# Designing an antibody against an IS110 family transposase

The target is an IS110 family transposase from Actinomycetes, possibly just one domain of it. The binder is an antibody Fv with a heavy chain (HC) and a light chain (LC).

Target sequence: MSMLAELVEVVIGVGTHKHTHTAAVLDARTGAVQDRATVDADPDGYAQLLSLAERRSGLRAWAIEGTGGYGAGLARHLADAGELVVELDRPRRPARRSP

Starting design: VH: QVKLVQSGAEVKKPGASVKVSCKASGYDITYKNHAWVRQAPGQGLEWIGEIRPHDGETNYAQKFQGRATMTADTSTSTVYMELSSLRSEDTAVYYCARSISKRSPMTVWGQGTTVTVSS VL: DIQMTQSPSSLSASVGDRVTITCQASQDVGFLLNWYQQKPGKAPKLLIYYTSNLKSGVPSRFSGSGSGTDYTFTISSLQPEDIATYYCQQFYSIPVTFGGGTKVEIK

Structure prediction before any mutation:
């Protein structure tokens, strides 16, 4: 998380659903959204997301919801291409009753 | 099917230049980074530099600054590396490779081009 | 430039042996380290990227680990087709640099 996360310049955040995936291309330092797309959850859609991400030249990582669920096809497609895929960490619910 | 096919072997005299081509098929080179790596006989791998065809952005190892020039022609899906002022120590196999982004893993490699520099 | 010191330069092992290759960077490279296999007369082939990610189609007997300056590549059970030279490569900074290589042979 520490040094690798600091070196990534672009993050592609992907929310996954049964039939579609919604992606946002983010500047990793600022969090600014640089591009967005919604694609079908199929190989043509996966290729479209990869094409979207490639327009930036910087070191990138994919933060994908549900890599063992609806996002599994996308995650496999990206891993086959040699892309860095990280599982999207859901924020833990703030537990005001624990440290 | 993604592949990189390089131009044929070259024999050059010291002081000459060589230009190696690397033709891509199965993908659009425009937004991909392409690296050049060489290997002298019996030696390890040495990175020369990289180019991204879209904006022509290049990075060269300092050792090759001023001697290496990388270019790309998206209309023919080809990237090039020219090395000038050749010396005998430039004798090597020159590889092109596609990387995912700037200075990232080299996932696809060309077959290599042997350049021999001899007096 | 970041210097990559790879050890050993060569090794000889029996089929089924565990093989370990190490790579030490002259400075922290932040997990930005790859491993390539090169067979004689062939271009290098990416096996492992970002320290520990196995490239699709690469047998699971290959693995990588490490952090900071110290990285390790392992073949859990050496096979005859694994005869090759192996290279580590940092991509933390320009110029991208490779280790000196480890030639792996079968006894």
């Amino acid at each position: 998380m520490s040094m690798l996360a600091e070196l990534v310049e672009v993050v592609i955040g992907v929310g996954t659903h049964k039939h579609t995936h919604t992606a946002a291309v983010l500047d990793a330092r600022t969090g600014a959204v640089q591009d967005r797309a919604t694609v079908d959850a199929d190989p043509d859609g996966y290729a479209q997301l990869l094409s979207l991400a490639e327009r930036r030249s910087g070191l990138r990582a994919w933060a994908i919801e549900g890599t063992g669920g609806y996002g599994a096809g996308l995650a496999r497609h990206l891993a086959d291409a040699g892309e860095l895929v990280v599982e999207l960490d859901r924020p833990r619910r703030p537990a005001r009753r624990s440290p | 099917q993604v592949k990189l096919v390089q131009s044929g072997a070259e024999v050059k005299k010291p002081g000459a230049s060589v230009k190696v081509s690397c033709k891509a098929s199965g993908y659009d080179i425009t937004y991909k980074n392409h690296a050049w790596v060489r290997q002298a006989p019996g030696q390890g791998l040495e990175w020369i530099g990289e180019i991204r065809p879209h904006d022509g952005e290049t990075n060269y190892a300092q050792k090759f600054q001023g001697r290496a020039t990388m270019t790309a022609d998206t209309s023919t899906s080809t990237v090039y590396m020219e090395l000038s002022s050749l010396r005998s120590e430039d004798t090597a196999v020159y590889y092109c490779a596609r990387s995912i982004s700037k200075r990232s893993p080299m996932t696809v490699w060309g077959q290599g081009t042997t350049v021999t520099v001899s007096s | 430039d970041i210097q990559m010191t790879q050890s050993p330069s060569s090794l000889s092992a029996s089929v089924g042996d565990r093989v370990t290759i190490t790579c030490q960077a002259s400075q922290d490279v932040g997990f930005l380290l790859n491993w390539y296999q090169q067979k004689p007369g062939k271009a290098p082939k990416l096996l492992i990227y970002y320290t520990s990610n196995l490239k699709s189609g690469v047998p699971s007997r290959f693995s990588g680990s490490g952090s900071g300056t110290d990285y390790t590549f392992t073949i859990s059970s050496l096979q005859p087709e694994d005869i090759a030279t192996y290279y580590c490569q940092q991509f933390y900074s320009i110029p991208v640099t490779f280790g000196g290589g480890t030639k792996v042979e079968i006894k």

The site combines helical residues (Leu4, Leu7, Glu54, Arg55, Ala79 to Ala81), loop residues (Glu9, Arg56 to Leu59, Gly82 to Leu84) and Arg60 on a strand. Numbering is sequential along each chain, and residues without an HC or LC label belong to the target.

Every structure and change in binding here is computed, not measured. Each round mutates the current lead, initially the starting design, and is compared with it.

## Round 1: HC K32Y

Would you estimate that HC K32Y improves, impairs or maintains binding?

Prediction: It likely impairs binding greatly. HC Lys32, in CDR-H1, packs against Glu54 and forms a salt bridge with it. The variant yields no reliable pose, plausibly because tyrosine cannot supply that positive charge.

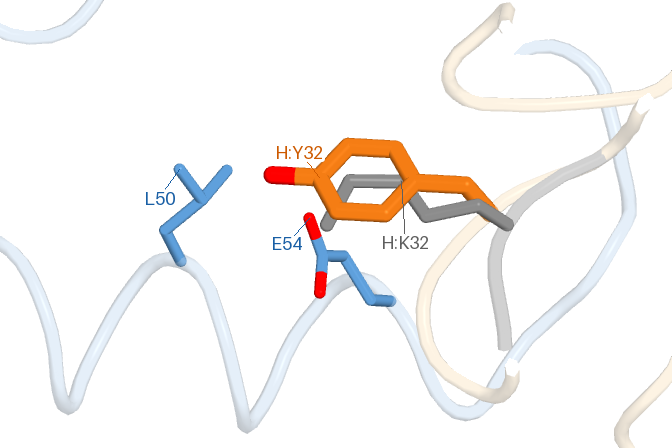
HC K32Y overlaid on the earlier pose near Leu50 and Glu54, with the old side chain gray, the new one orange and target residues blue. Here and below, any dashes link polar atoms that lie close in one sampled model; only those that persist from model to model count as bonds in the text.

## Round 2: HC S104T

What is your verdict on HC S104T: tighter, looser or the same?

Prediction: About the same. Serine and threonine at this CDR-H3 position both merely graze Leu59, so the extra methyl seems to add little. LC Tyr92 loses its packing on Leu7, and the lead stays.

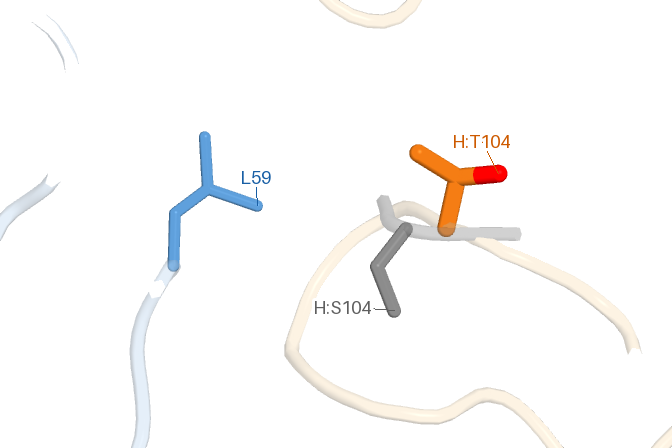
HC S104T beside Leu59.

## Round 3: HC S99L

Is HC S99L worth pursuing for binding?

Prediction: Yes, it binds better and becomes the current lead. Neither residue makes steady target contact, so leucine may act by reshaping CDR-H3. HC Arg103 gains a salt bridge with Glu9, although HC Lys32 loses packing on Glu54, and HC Ile100 and LC Lys55 lose hydrogen bonds.

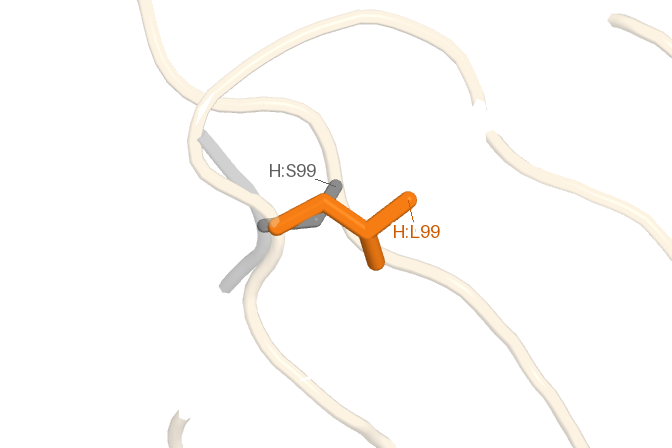
HC S99L, with no target residue close enough to draw.

## Round 4: HC R52Y + LC V29I + LC L32F

Does this combination improve, impair or maintain binding?

Prediction: It likely impairs binding severely, and no dependable pose emerges. In the lead, HC Arg52 of CDR-H2 hydrogen-bonds to the Glu54 backbone and rests on Ser57. In CDR-L1, LC Leu32 packs against Leu7, while LC Val29 has no steady contact. The blame cannot be assigned to any one mutation.

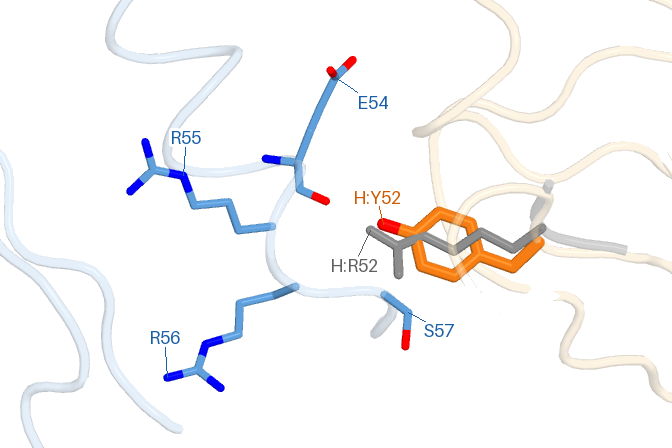
HC R52Y overlaid on the earlier pose, near Glu54 to Ser57.

## Round 5: HC I100T + HC S101A + LC G30F

Is binding tighter, looser or the same with these mutations?

Prediction: Much the same, so the lead stands. HC Thr100 keeps isoleucine's packing on Glu83 and restores a hydrogen bond from its own backbone to Arg60. HC Ala101 and LC Phe30, like their predecessors, only brush the target.

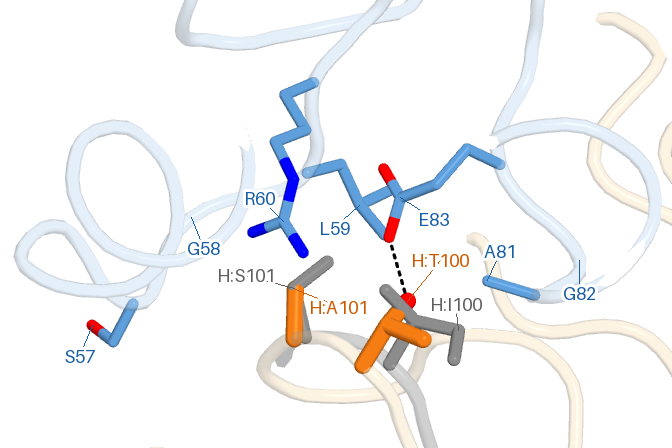
HC I100T + HC S101A near Ser57 to Arg60 and Ala81 to Glu83.

## Round 6: HC R103I + HC T107Y + LC F91S

Is this variant worth pursuing?

Prediction: No, it binds worse. HC Tyr107 reaches further than threonine, packing on Ala81 and Gly82 and hydrogen-bonding to the Asp80 and Gly82 backbone. But HC Arg103's salt bridge with Glu9 disappears, as does the packing of both HC Arg103 and LC Phe91 on Leu59. Those losses probably outweigh the gains.

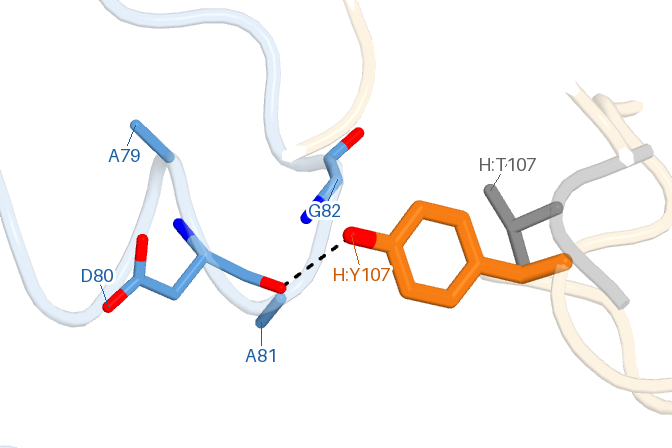
HC T107Y beside Ala79 to Gly82.

## Round 7: HC R103L + LC G30I + LC Y49N

What do you expect here: improved, impaired or maintained binding?

Prediction: Likely much impaired, with no trustworthy pose. Leucine cannot replace HC Arg103's charge at Glu9. Asparagine is much smaller than framework LC Tyr49, which packs on Gly82 and hydrogen-bonds to the Glu83 backbone. Either loss could matter, as could added bulk where LC Gly30 skims Leu7.

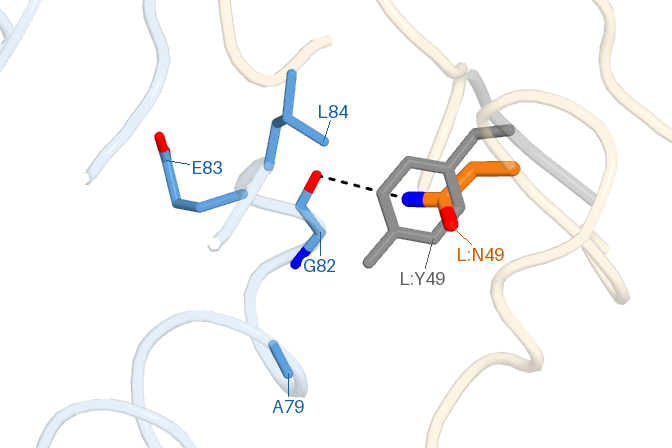
LC Y49N near Ala79, Gly82, Glu83 and Leu84.

## Round 8: HC R52W + HC I100V + LC V29I

Your verdict: tighter, looser or the same?

Prediction: Looser. HC Trp52 still rests on Ser57 but lacks arginine's hydrogen bond to the Glu54 backbone. HC Val100 keeps the Glu83 packing and regains the backbone bond to Arg60, while LC Ile29 makes no steady contact. The pose shifts, breaking the HC Arg103 bridge to Glu9 and LC Phe91's packing on Leu59, which may explain the decline.

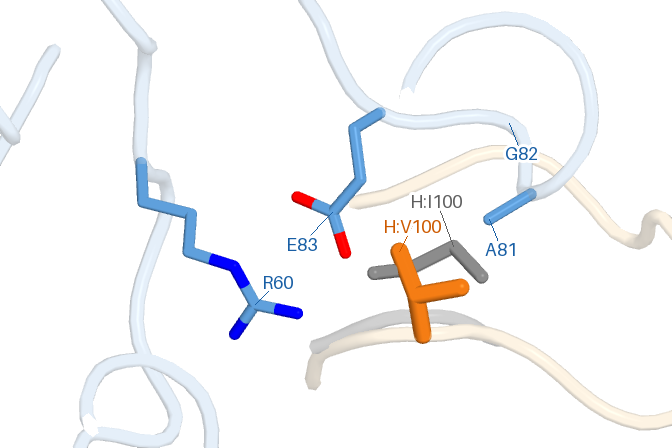
HC I100V near Arg60 and Ala81 to Glu83.

## Round 9: HC Y31R + LC G30D + LC S56Y

Would you pursue this variant for binding?

Prediction: No, it binds far worse, in a different pose. Where HC Tyr31 packs on Glu54, arginine makes a salt bridge and hydrogen bonds to the target backbone, but also approaches the like-charged Arg60. LC Tyr56 loses serine's hydrogen bond to Asp80, and LC Asp30 grazes Met3 instead of Leu7. New polar contacts need not mean a better fit.

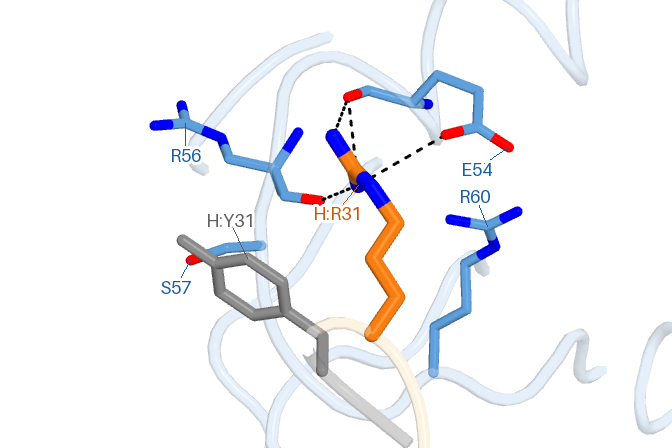
HC Y31R near Glu54, Arg56, Ser57 and Arg60, with the old binder overlaid on the new pose.

## Round 10: HC S104V

Would you estimate that HC S104V improves, impairs or maintains binding?

Prediction: It likely impairs binding greatly, leaving no reliable pose. Serine's faint contact with Leu59 does not explain this. Since the similarly shaped threonine is tolerated in round 2, the hydroxyl may help organize the loop.

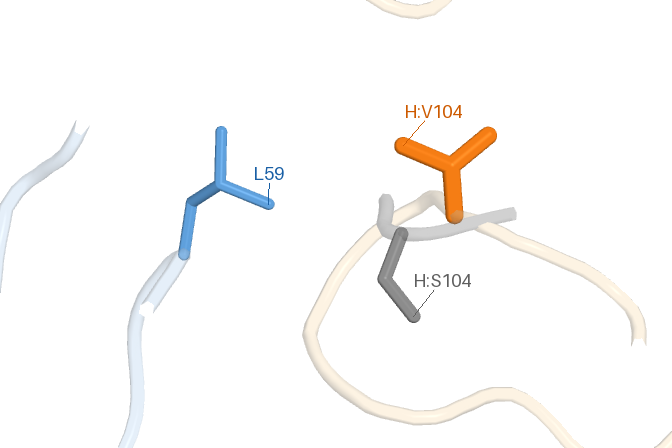
HC S104V beside Leu59.

## Round 11: HC R52L + HC I100T + HC P105N

Tighter, looser or the same with this trio?

Prediction: Tighter, and this becomes the current lead. HC Leu52 gives up arginine's contacts. However, HC Thr100 and HC Asn105, which replaces a proline with no steady contact, both hydrogen-bond to the Gly82 backbone, and HC Thr100's backbone bonds to Arg60. Glycine's exposed backbone plausibly suits small polar partners, though no single mutation earns the credit.

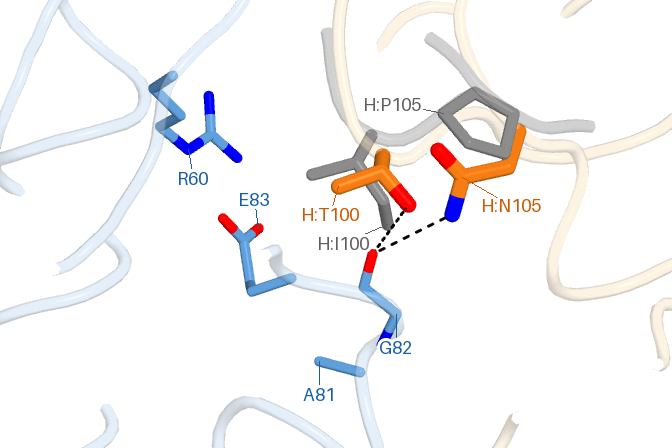
HC I100T + HC P105N near Arg60 and Ala81 to Glu83.

## Round 12: HC N33H + HC L52Y + LC L33F

Is this combination worth pursuing?

Prediction: Yes, it binds better and takes over as the current lead. None of the replaced residues makes steady contact, nor does LC Phe33. Now HC His33 and HC Tyr52 pack on Ser57, HC Tyr52 hydrogen-bonds to the Glu54 and Arg55 backbone, and HC Glu57 bonds to Ser57. These gains seem to outweigh LC Tyr49's lost contacts with Glu83. HC Tyr52 also appears in round 4, so a poor combination need not condemn each member.

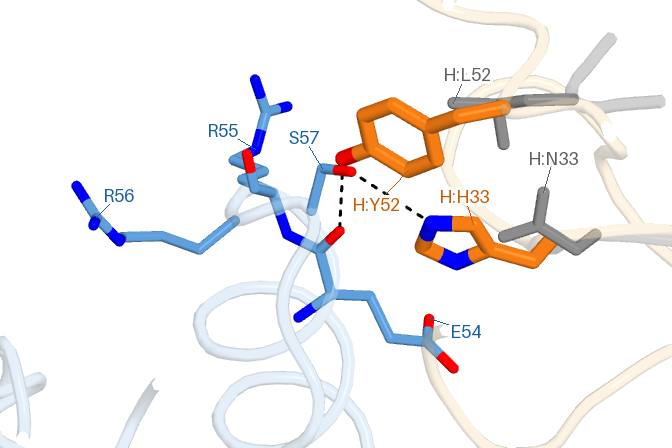
HC L52Y + HC N33H beside Glu54 to Ser57.

## Round 13: HC S104M + LC Y50L + LC S56R

Do these mutations improve, impair or maintain binding?

Prediction: They likely impair it. HC Met104 reaches Leu84, and LC Leu50 keeps tyrosine's packing there. In CDR-L2, LC Arg56 trades serine's hydrogen bond to Asp80 for a salt bridge. Yet HC Arg103 cedes Glu9 to HC Lys102, and LC Lys55 loses its bond to the Asp80 backbone, suggesting an unfavorable rearrangement.

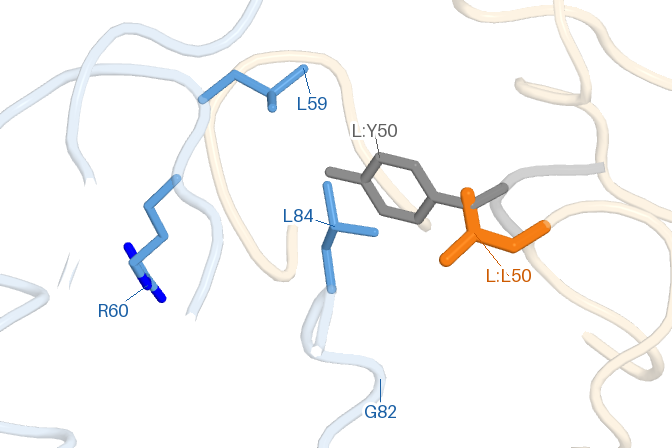
LC Y50L near Leu59, Arg60, Gly82 and Leu84.

## Round 14: HC Y31Q + HC T100D + HC K102R

What is the verdict: tighter, looser or the same?

Prediction: Far looser, with no credible pose. The mutations remove HC Tyr31's ring from Glu54 and Arg55, enlarge HC Lys102 where it lies against Ser57 and Gly58, and put an acid at HC position 100 beside Glu83. Repulsion is plausible, but the causes cannot be separated.

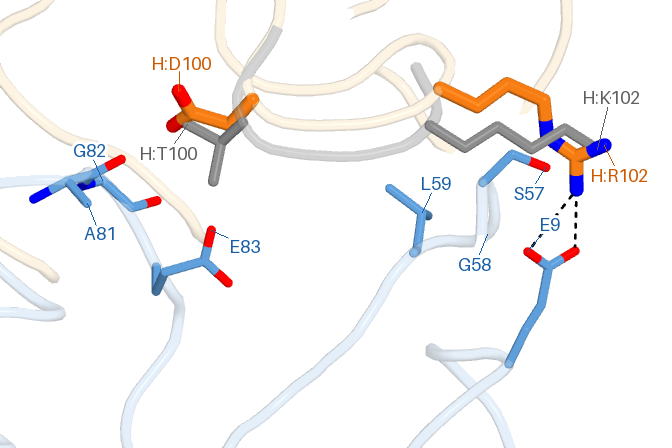
HC T100D + HC K102R near Glu9, Ser57 to Leu59 and Ala81 to Glu83.

## Round 15: HC Y31F + HC Y52F + HC S104T

Does this variant merit pursuit?

Prediction: No, it binds worse. Both phenylalanines keep their packing, and HC Thr104 now packs on Leu59. But HC Phe52 lacks tyrosine's hydrogen bonds to the Glu54 and Arg55 backbone, and HC Glu57 releases Ser57. The missing hydroxyl at HC position 52 is a likely cause, though it is not tested alone.

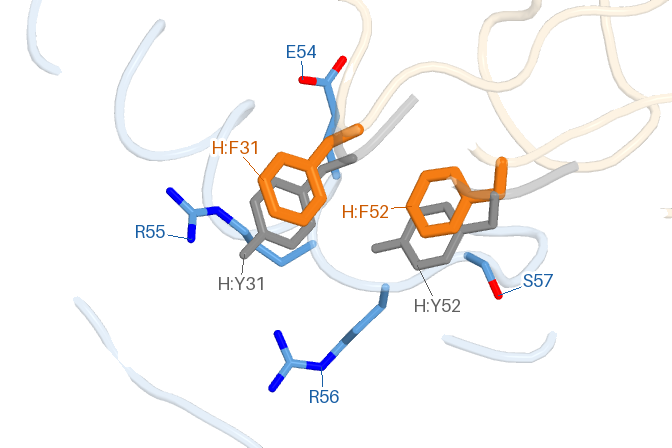
HC Y52F + HC Y31F beside Glu54 to Ser57.

## Round 16: LC Y92F

Would you estimate that LC Y92F improves, impairs or maintains binding?

Prediction: It likely maintains binding, and the lead stays. In CDR-L3, tyrosine packs on Leu7, whereas phenylalanine only grazes it. Neither the hydroxyl nor close packing here seems essential.

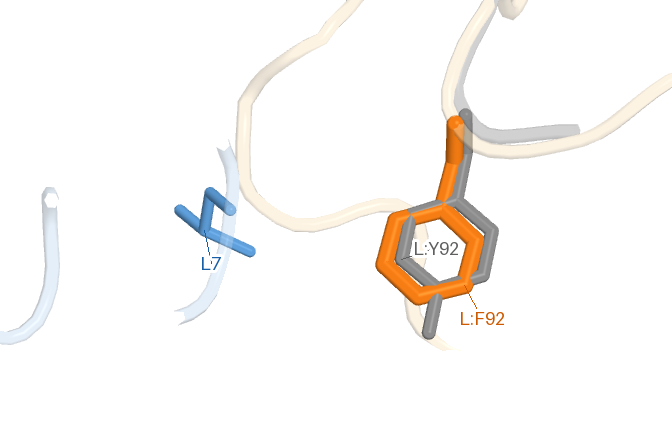
LC Y92F beside Leu7.

## Round 17: HC Y31S

Is HC Y31S tighter, looser or the same?

Prediction: Much looser. Serine still touches Glu54 but loses Arg55. HC Tyr52 loses its bond to the Arg55 backbone, HC Glu57 releases Ser57, and HC Lys32 sits near the like-charged Arg60. This lone mutation suggests that the ring both covers the helix and steadies neighboring contacts.

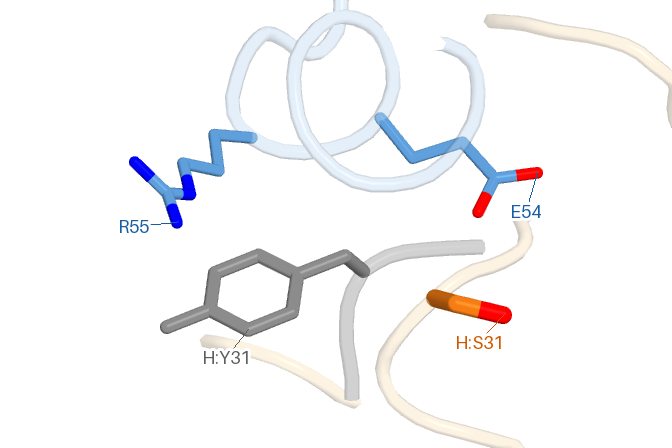
HC Y31S beside Glu54 and Arg55.

## Round 18: HC K32S + HC T100K + LC S56H

Is this variant worth pursuing for binding?

Prediction: No, it binds far worse. HC Ser32 loses lysine's hold on Glu54, while LC His56 keeps serine's contacts with Asp80. HC Lys100 forms salt bridges with Glu54 and Glu83 but brings positive charge close to Arg60. As in round 9, bridging Glu54 from another position apparently cannot rescue the variant.

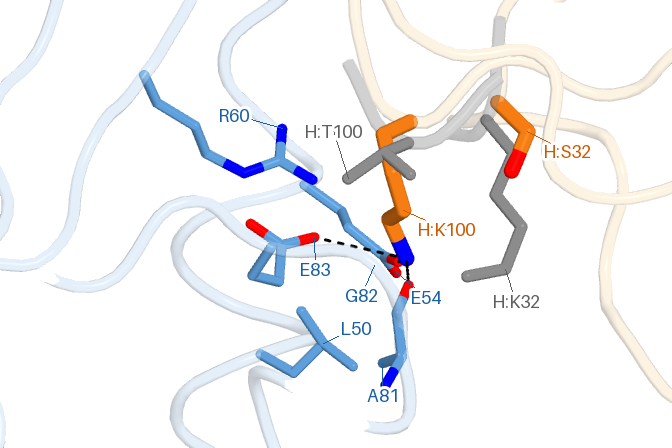
HC T100K + HC K32S near Leu50, Glu54, Arg60 and Ala81 to Glu83.

## The final design

The best design is the round 12 lead, carrying HC N33H + R52Y + S99L + I100T + P105N and LC L33F. It is predicted to bind far better than the start, with a confidently modelled interface.

Final design: VH: QVKLVQSGAEVKKPGASVKVSCKASGYDITYKHHAWVRQAPGQGLEWIGEIYPHDGETNYAQKFQGRATMTADTSTSTVYMELSSLRSEDTAVYYCARLTSKRSNMTVWGQGTTVTVSS VL: DIQMTQSPSSLSASVGDRVTITCQASQDVGFLFNWYQQKPGKAPKLLIYYTSNLKSGVPSRFSGSGSGTDYTFTISSLQPEDIATYYCQQFYSIPVTFGGGTKVEIK

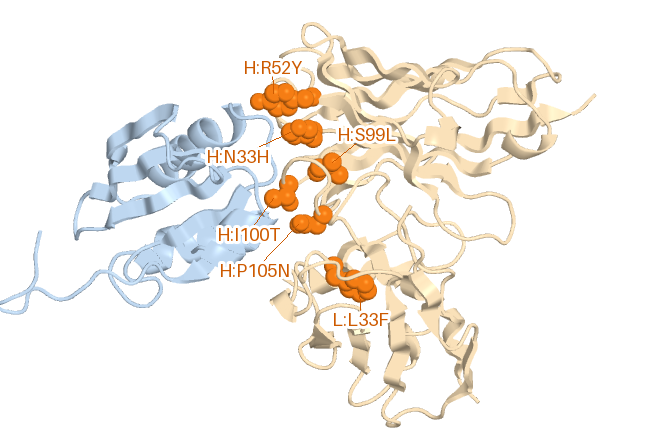
The final complex, with the target pale blue, the binder pale orange and side chains that differ from the start as orange spheres.

## What this target wants

Around Glu54 to Ser57, the predictions favor an aromatic ring at HC 31 and lysine at HC 32, both supported by single mutations. Evidence from combinations adds histidine at HC 33 and tyrosine at HC 52, whose hydroxyl can reach the target backbone.

In CDR-H3, they favor leucine at HC 99, apparently for loop shape, and small, neutral polar residues at HC 100 and 105 facing the Ala81 and Gly82 backbone. HC 103 is best kept as arginine for Glu9, and HC 104 as serine or threonine.

The favored light chain keeps aromatic packing from LC Phe31, Tyr49, Tyr50 and Phe91 across Leu7, Leu59, Gly82 and Leu84, with LC Lys55 and Ser56 hydrogen-bonding to Asp80. LC 92 accepts tyrosine or phenylalanine.

The predictions argue against serine at HC 31, tyrosine at HC 32 and valine at HC 104. More tentatively, they disfavor charge at HC 100, extra positive charge near Arg60, and new contacts gained at the expense of those with Glu9 and Leu59.